Minibinder design against an Actinomycetes HEAT repeat-containing protein

Target sequence (possibly a single domain of the protein): MTGPEFDECDCPENVDASLDRAEPGAGPALLWLVLDESHPAAVVLPRIKRGLRSRDPQTRANALQSLGHFGRLHREIDDESLALLRIALHDRTVLGGYQLRGYADNAAGDIGSFVPRHRLPRWLRRRHAGPWRPRPLRR

Starting binder sequence: SRREEMIRHLESYFSFQLDRLRPRVAHLPPEYQERLREIEEAFRRAKEDRDLSALRKIFQEVYIFRIAVREAMRQ

Predicted starting complex, target first:
């Protein structure tokens, strides 16, 4: 059937309410907000950061995904988001058969691919540096 | 329209991720190759049908598959 539609009211206020109530749909609602390109960075990024701090692993996973898309769509990021991402890269909480640090790895990869390198911190640029990065491990 | 713009952006993102996954998956066990084929077929059908709900589901499946492939390559 259909999931949340673009014609539905997926406004920032609905995301805030979902986060406030810790609803199961808060993460997906946040993702739709980010993917709806009509919202400026100043509206979207604060909600992503709220999601990154959520006690709910599903919401944190969706916020990490949303952060990657934020980098792709807006080509920018801020220091607080990068700090939260760095924490998540060490998060061993299991969700859907994988650790959240795996979800964070995806986000870091997306940010590294789409955000101009001069806006990235040194630790993130090293993850995407050329010759020092090992080839896929053989074992 | 906004809907059509969203579909175009999702297609662009899928193409980007699938292009990077294919060469990695080619060197992995058959179950990874089968999963990639399933994702590619689902993407093709959702694209043909202009089915945003299906594209969103595949969007999540690709996200998870990226993790699975990365872990397999560390083996």

All structures and outcomes described here are computed predictions, and none was measured in the laboratory.

Trial 1. The starting binder, the first template, received threonine in place of His9, histidine in place of Leu36 and lysine in place of Arg45. His9, in helix 1, had packed against and hydrogen-bonded to the target's loop residue Glu37, while the other two, in helix 2, had no stable target contact. The calculation showed no clear preference, and the template stayed. Thr9 kept the hydrogen bond without the packing, suggesting that a small polar side chain could serve here.

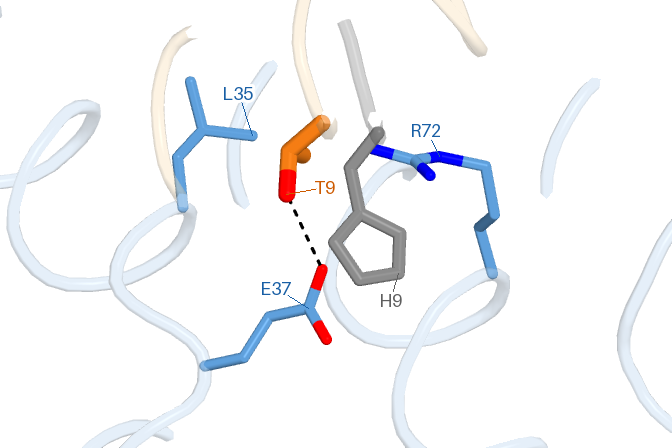
Threonine (orange) in place of the binder's His9 (gray), with target residues Leu35, Glu37 and Arg72 in blue. Only one of the repeated predictions is pictured each time, with dashes for its possible hydrogen bonds; a bond that most other predictions lack is treated as absent in the text.

Trial 2. Helix 3 was given leucine in place of Ile64, which had rested against the target's Tyr98 and Tyr103. The substitution was predicted to be tolerated but brought no gain, so it was not kept. Leucine reached the same rings, which apparently accepted either branching pattern.

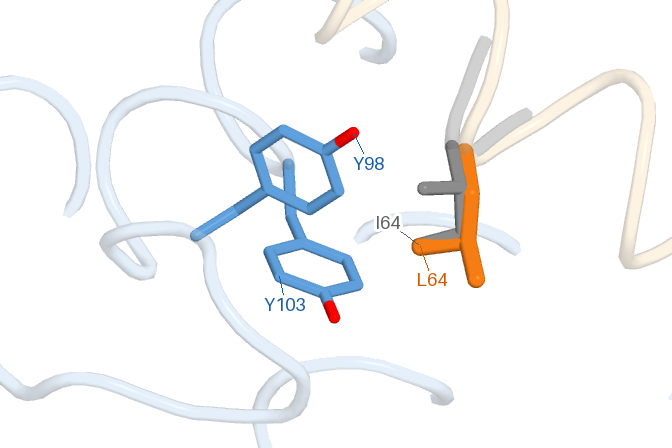
Leucine in place of the binder's Ile64, with target Tyr98 and Tyr103.

Trial 3. Serine was tried in place of Ala68, a helix 3 residue lying against the target's Tyr98. The modelled interface was about as good as before, and alanine remained. Serine still touched Tyr98, and its hydroxyl found no hydrogen-bond partner on the target.

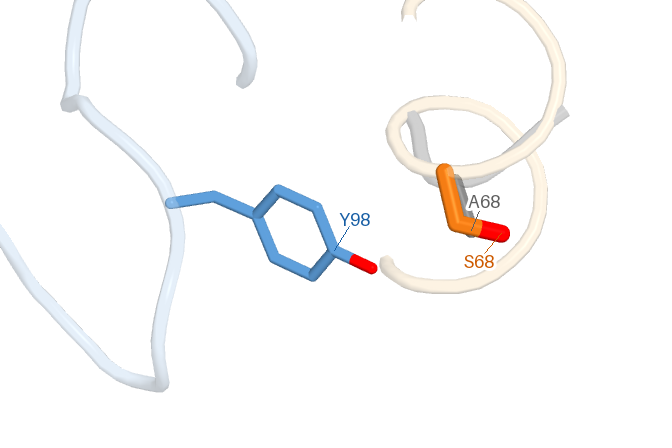
Serine in place of the binder's Ala68, with target Tyr98.

Trial 4. Helix 3 took serine in place of Tyr63, serine in place of Ala68 and asparagine in place of Arg70. Tyr63 had packed against the target's Gln65, Tyr103 and Asn106, hydrogen-bonding to the Tyr103 backbone and, through its own backbone, to Asn106. Ala68 had touched target Tyr98, and Arg70 had lain against Asp105 while bonding to Asn106 and the Gly102 backbone. The combination was disfavored by the calculation and dropped. Ser63 bonded to target Gln65 and kept the backbone bond but lost the packing, Ser68 stayed on Tyr98, and Asn70 bonded only to Asp105. Since Ser68 alone had been neutral, the shorter side chains at 63 or 70 were the likelier cause.

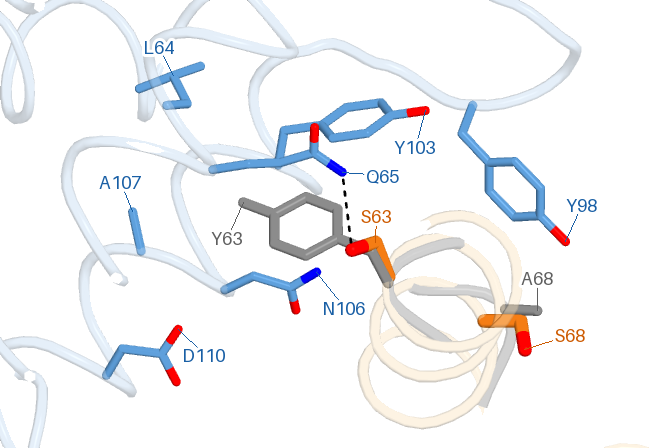
Serines in place of the binder's Tyr63 and Ala68, with target residues including Gln65, Tyr98, Tyr103 and Asn106.

Trial 5. The substitution was tyrosine in place of Leu52, a helix 3 residue that had packed against the target's Phe6. Predicted binding was essentially unchanged, and leucine was retained. The larger ring only grazed target Phe6 and Trp32, so close packing at this position seemed to matter little.

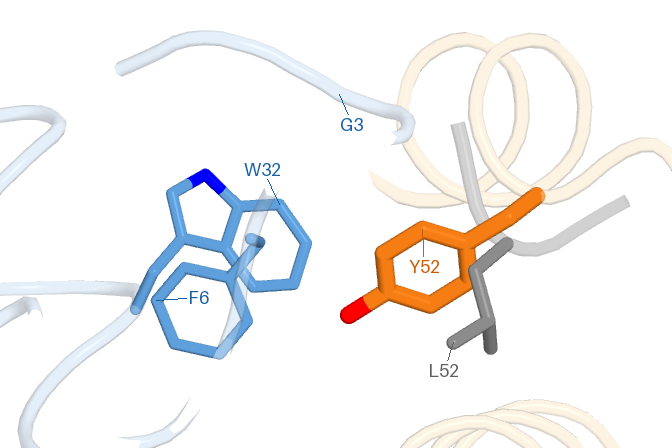
Tyrosine in place of the binder's Leu52, with target Gly3, Phe6 and Trp32.

Trial 6. Helix 1 received asparagine in place of Tyr13, whose ring had lain against the target's His69 and Arg72 and hydrogen-bonded to Asp110. This variant was predicted to bind more weakly and was set aside. The binder shifted, with Asn13 touching target Leu35 and bonding to Glu37 and Arg72, while the binder's Gln17 lost its bond to Asp110. The new polar contacts probably could not replace a broad aromatic face against His69 and Arg72.

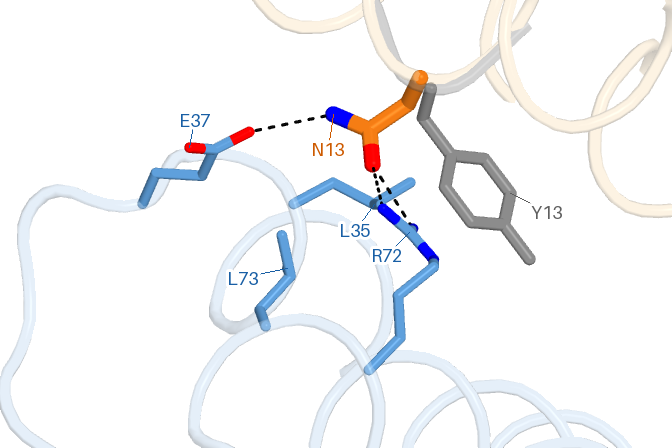
Asparagine in place of the binder's Tyr13, with the old binder overlaid on the new pose and target Leu35, Glu37, Arg72 and Leu73 shown.

Trial 7. This trial combined asparagine in place of His9, tryptophan in place of Tyr13 and glutamate in place of Tyr63. On the target, His9 had engaged Glu37, Tyr13 had contacted His69, Arg72 and Asp110, and Tyr63 had lain against Gln65, Tyr103 and Asn106. The modelled interface improved, and the variant became the template. Asn9 packed against target Glu37 and hydrogen-bonded to it, to Arg72 and to the Leu35 backbone. Trp13 covered His69 and Arg72 without bonding to Asp110. Glu63 preserved the packing and the backbone bond to Asn106, and traded the bond to Tyr103 for a side-chain bond to Asn106. An amide that both donates and accepts hydrogen bonds plausibly suited position 9, but no single substitution could be credited.

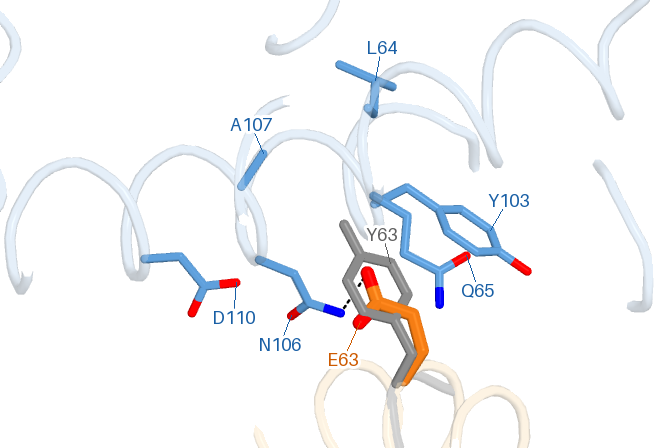
Glutamate in place of the binder's Tyr63, with target residues including Gln65, Tyr103, Asn106 and Asp110.

Trial 8. The new template was given leucine in place of Ile64, which still sat against the target's Tyr98 and Tyr103. The calculation rated the two about equally, and isoleucine stayed. Leucine packed against the same tyrosines, again implying that the exact shape of this hydrophobic side chain was unimportant.

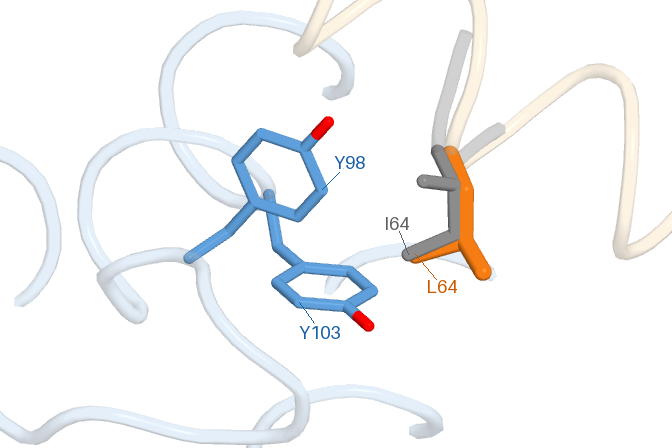
Leucine in place of the binder's Ile64, beside target Tyr98 and Tyr103.

Trial 9. Leucine was put in place of Glu5, a helix 1 residue that only brushed the target's Glu37. The substitution was predicted to be neutral and was not carried forward. Leu5 was just as peripheral, which probably explained why removing a negative charge near Glu37 achieved so little.

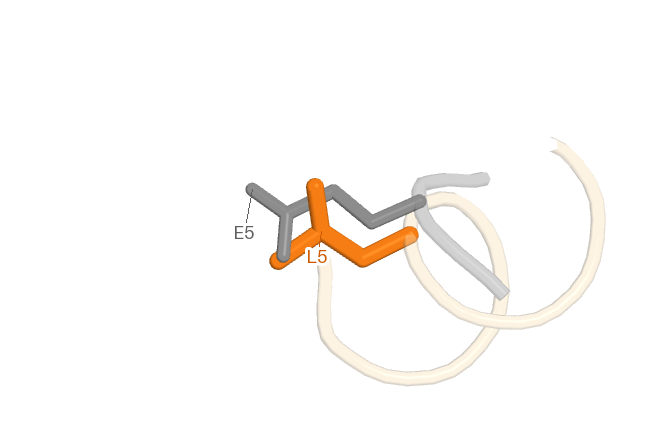
Leucine in place of the binder's Glu5, with no target residue near enough to be shown.

Trial 10. Helix 3 took histidine in place of Gln60, which had hydrogen-bonded to the target's Gln65. The modelled interface neither improved nor deteriorated appreciably, leaving the template as it was. His60 made no lasting contact with the target, so the glutamine's bond appeared dispensable.

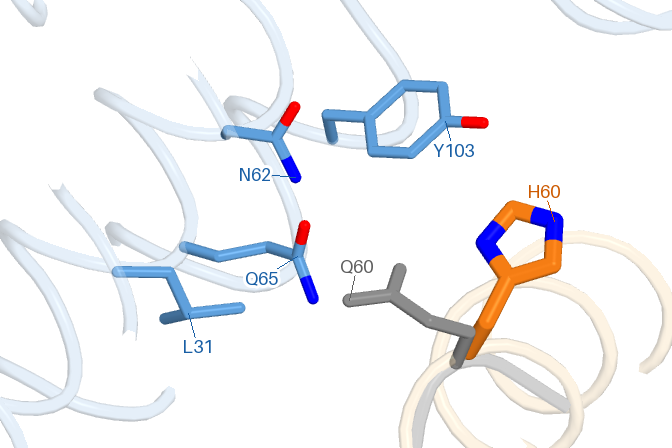
Histidine in place of the binder's Gln60, with target Leu31, Asn62, Gln65 and Tyr103.

Trial 11. The substitutions were isoleucine in place of Leu10, tyrosine in place of Glu63 and leucine in place of Ile64. Leu10, in helix 1, had packed against the target's Trp32 and Leu35. Glu63 had touched target Gln65 and Tyr103 and bonded to Asn106, and Ile64 had rested on Tyr98 and Tyr103. Together they were predicted to be severely damaging and were discarded. Ile10 had no stable target contact, Tyr63 lacked the Tyr103 packing and the side-chain bond to Asn106, and the binder's Gln17 let go of target Asp110. Leu64 kept its contacts and had been harmless alone, which pointed to position 10, position 63 or both. Isoleucine, branched close to the backbone, may have been unable to reach the hydrophobic patch.

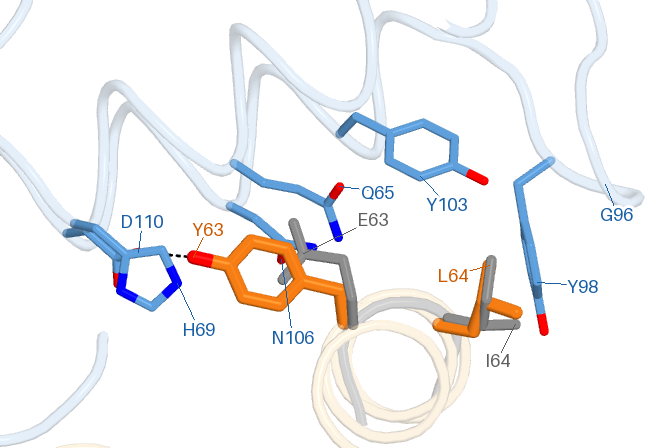
Tyrosine in place of the binder's Glu63 and leucine in place of Ile64, with target residues including Gln65, Tyr98, Tyr103 and Asn106.

Trial 12. The binder received histidine in place of Phe16, glycine in place of Leu52 and asparagine in place of Arg74. Phe16, in helix 1, had packed against the target's Phe114. In helix 3, Leu52 had no persistent contact in this template, and Arg74 had formed a salt bridge with target Asp105. The modelled interface deteriorated, so none was kept. His16 still met Phe114, Gly52 only grazed target Phe6, and Asn74 no longer reached the target. The lost salt bridge, the more polar ring or glycine's tendency to destabilize helices could each have contributed.

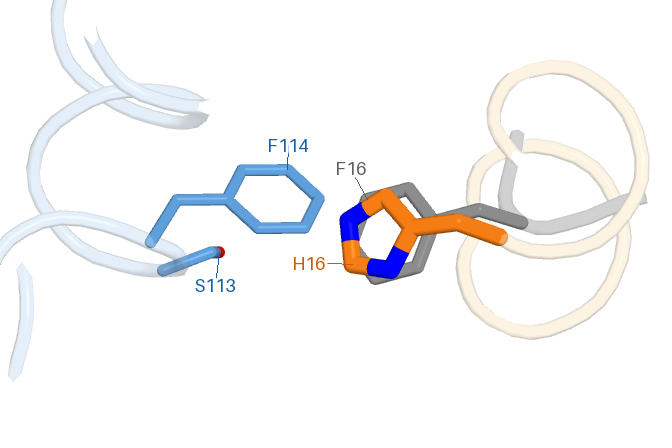
Histidine in place of the binder's Phe16, with target Ser113 and Phe114.

Trial 13. Asparagine was tried alone in place of Arg70, which had lain against the target's Asp105 and hydrogen-bonded to Asn106. The change was predicted to be tolerated, with no advantage, and arginine stayed. Asn70 kept a bond to Asn106, which seemed to be enough. This made Ser63 the stronger suspect in trial 4, although the templates differed.

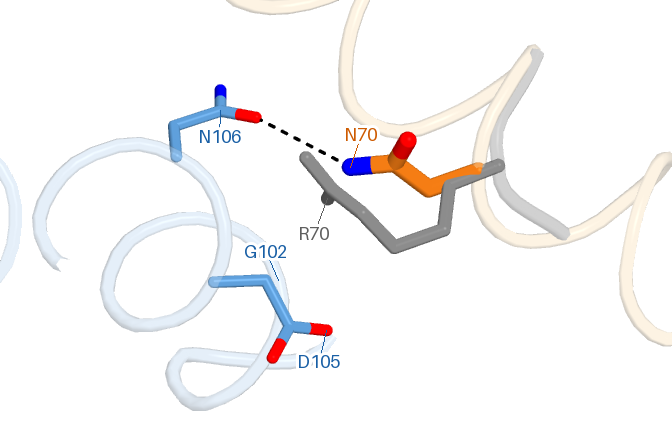
Asparagine in place of the binder's Arg70, with target Gly102, Asp105 and Asn106.

Trial 14. Helix 1 was given phenylalanine in place of Asn9, which had hydrogen-bonded to the target's Glu37, Arg72 and Leu35 backbone. The variant was predicted to bind far more weakly and was rejected. Phe9 merely packed against Leu35. Farther away, the binder's Gln17 lost its bond to target Asp110, and the binder's Glu63 lost its Tyr103 packing and side-chain bond to Asn106. Histidine, threonine and asparagine had all formed hydrogen bonds here, so a bulky ring unable to do so was probably a poor match for the charged surroundings.

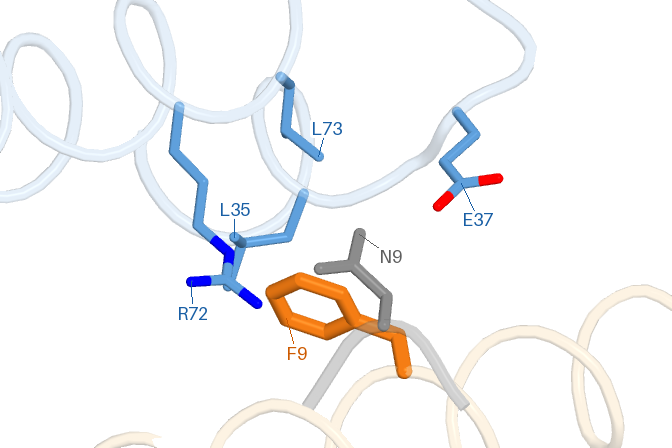
Phenylalanine in place of the binder's Asn9, with target Leu35, Glu37, Arg72 and Leu73.

Trial 15. The substitution was leucine in place of Phe59, a helix 3 residue packed against the target's Leu31, Leu35 and His69. It was favored by the calculation and entered the template. Leu59 only lightly touched target Leu35, Gln65 and His69, and the binder's Asn9 lost its bond to Glu37. The contacts did not explain the gain, though a smaller side chain may have relieved crowding.

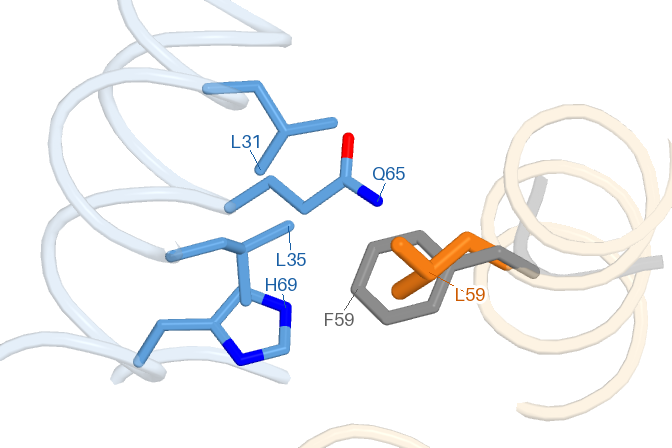
Leucine in place of the binder's Phe59, with target Leu31, Leu35, Gln65 and His69.

Trial 16. This trial introduced tryptophan in place of Leu10, methionine in place of Arg56 and tyrosine in place of Ile67. Leu10 had touched the target's Leu35, while in helix 3 Arg56 had lain against target Trp32, and Ile67 against Tyr98, Gly102 and Tyr103. The calculation disfavored the set, and the template was retained. Trp10 packed against target Trp32 and Leu35, bonding to the latter's backbone, and Met56 met Leu31, Trp32 and Leu35. Tyr67 exchanged Tyr103 for Gln99. The binder shifted, and its Asn9 regained the bond to target Glu37 but lost those to Leu35 and Arg72. The added bulk may have displaced the helices, although the substitutions could not be judged separately.

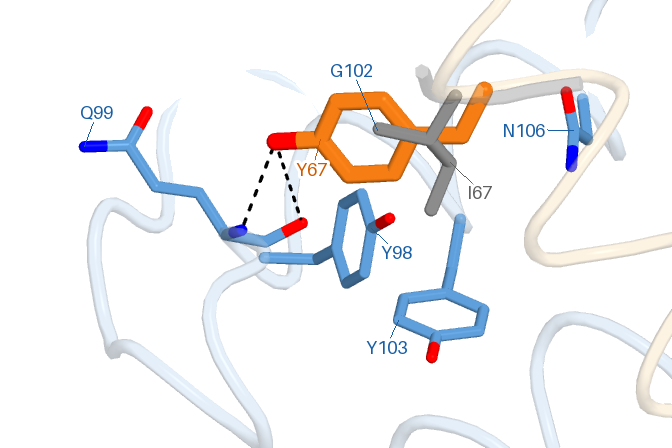
Tyrosine in place of the binder's Ile67, with target Tyr98, Gln99, Gly102, Tyr103 and Asn106.

The best design came from trial 15 and carried Asn9, Trp13, Leu59 and Glu63. The calculation favored it over the starting binder by a wide margin and modelled its interface with confidence.

Final binder sequence: SRREEMIRNLESWFSFQLDRLRPRVAHLPPEYQERLREIEEAFRRAKEDRDLSALRKILQEVEIFRIAVREAMRQ

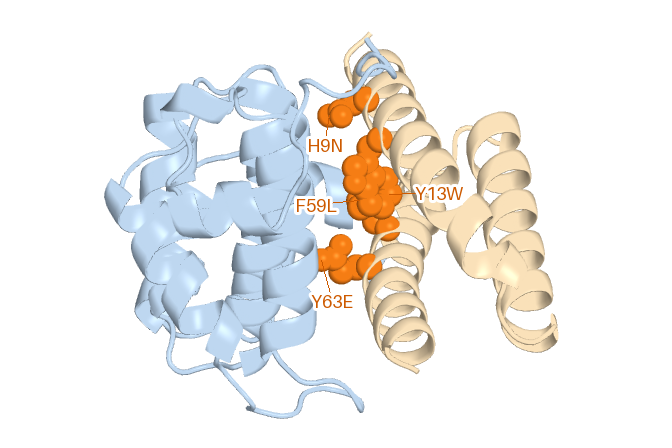
The final complex, with the target in pale blue, the binder in pale orange and side chains that differ from the start as orange spheres.

Overall, the predictions favored an interface carried by binder helices 1 and 3. On helix 1, they favored a compact hydrogen-bonding residue at 9, beside the target's Leu35, Glu37 and Arg72, and a large aromatic at 13, against His69 and Arg72. The best design also kept Met6 and Leu10 on the hydrophobic patch around target Leu35, Phe16 on target Phe114, and Gln17 bonded to target Asp110, a bond missing from several disfavored variants.

On helix 3, the predictions favored leucine over phenylalanine at 59. Position 63 appeared to need a side chain long enough to pack against the target's Gln65, Tyr103 and Asn106, with glutamate present in the best design. Aliphatic residues at 64 and 67 covered target Tyr98. The binder's Arg2, Arg66 and Arg74 paired with target aspartates, though their value was never isolated. Positions 5, 52, 60, 64, 68 and 70 each tolerated the substitution tried there alone.

The clearest things to avoid, according to the calculation, were a bulky nonpolar ring at binder position 9 and a small polar residue at 13. Serine at 63, replacing Leu10 and adding bulk at 67 were also suspect, but only as parts of disfavored combinations.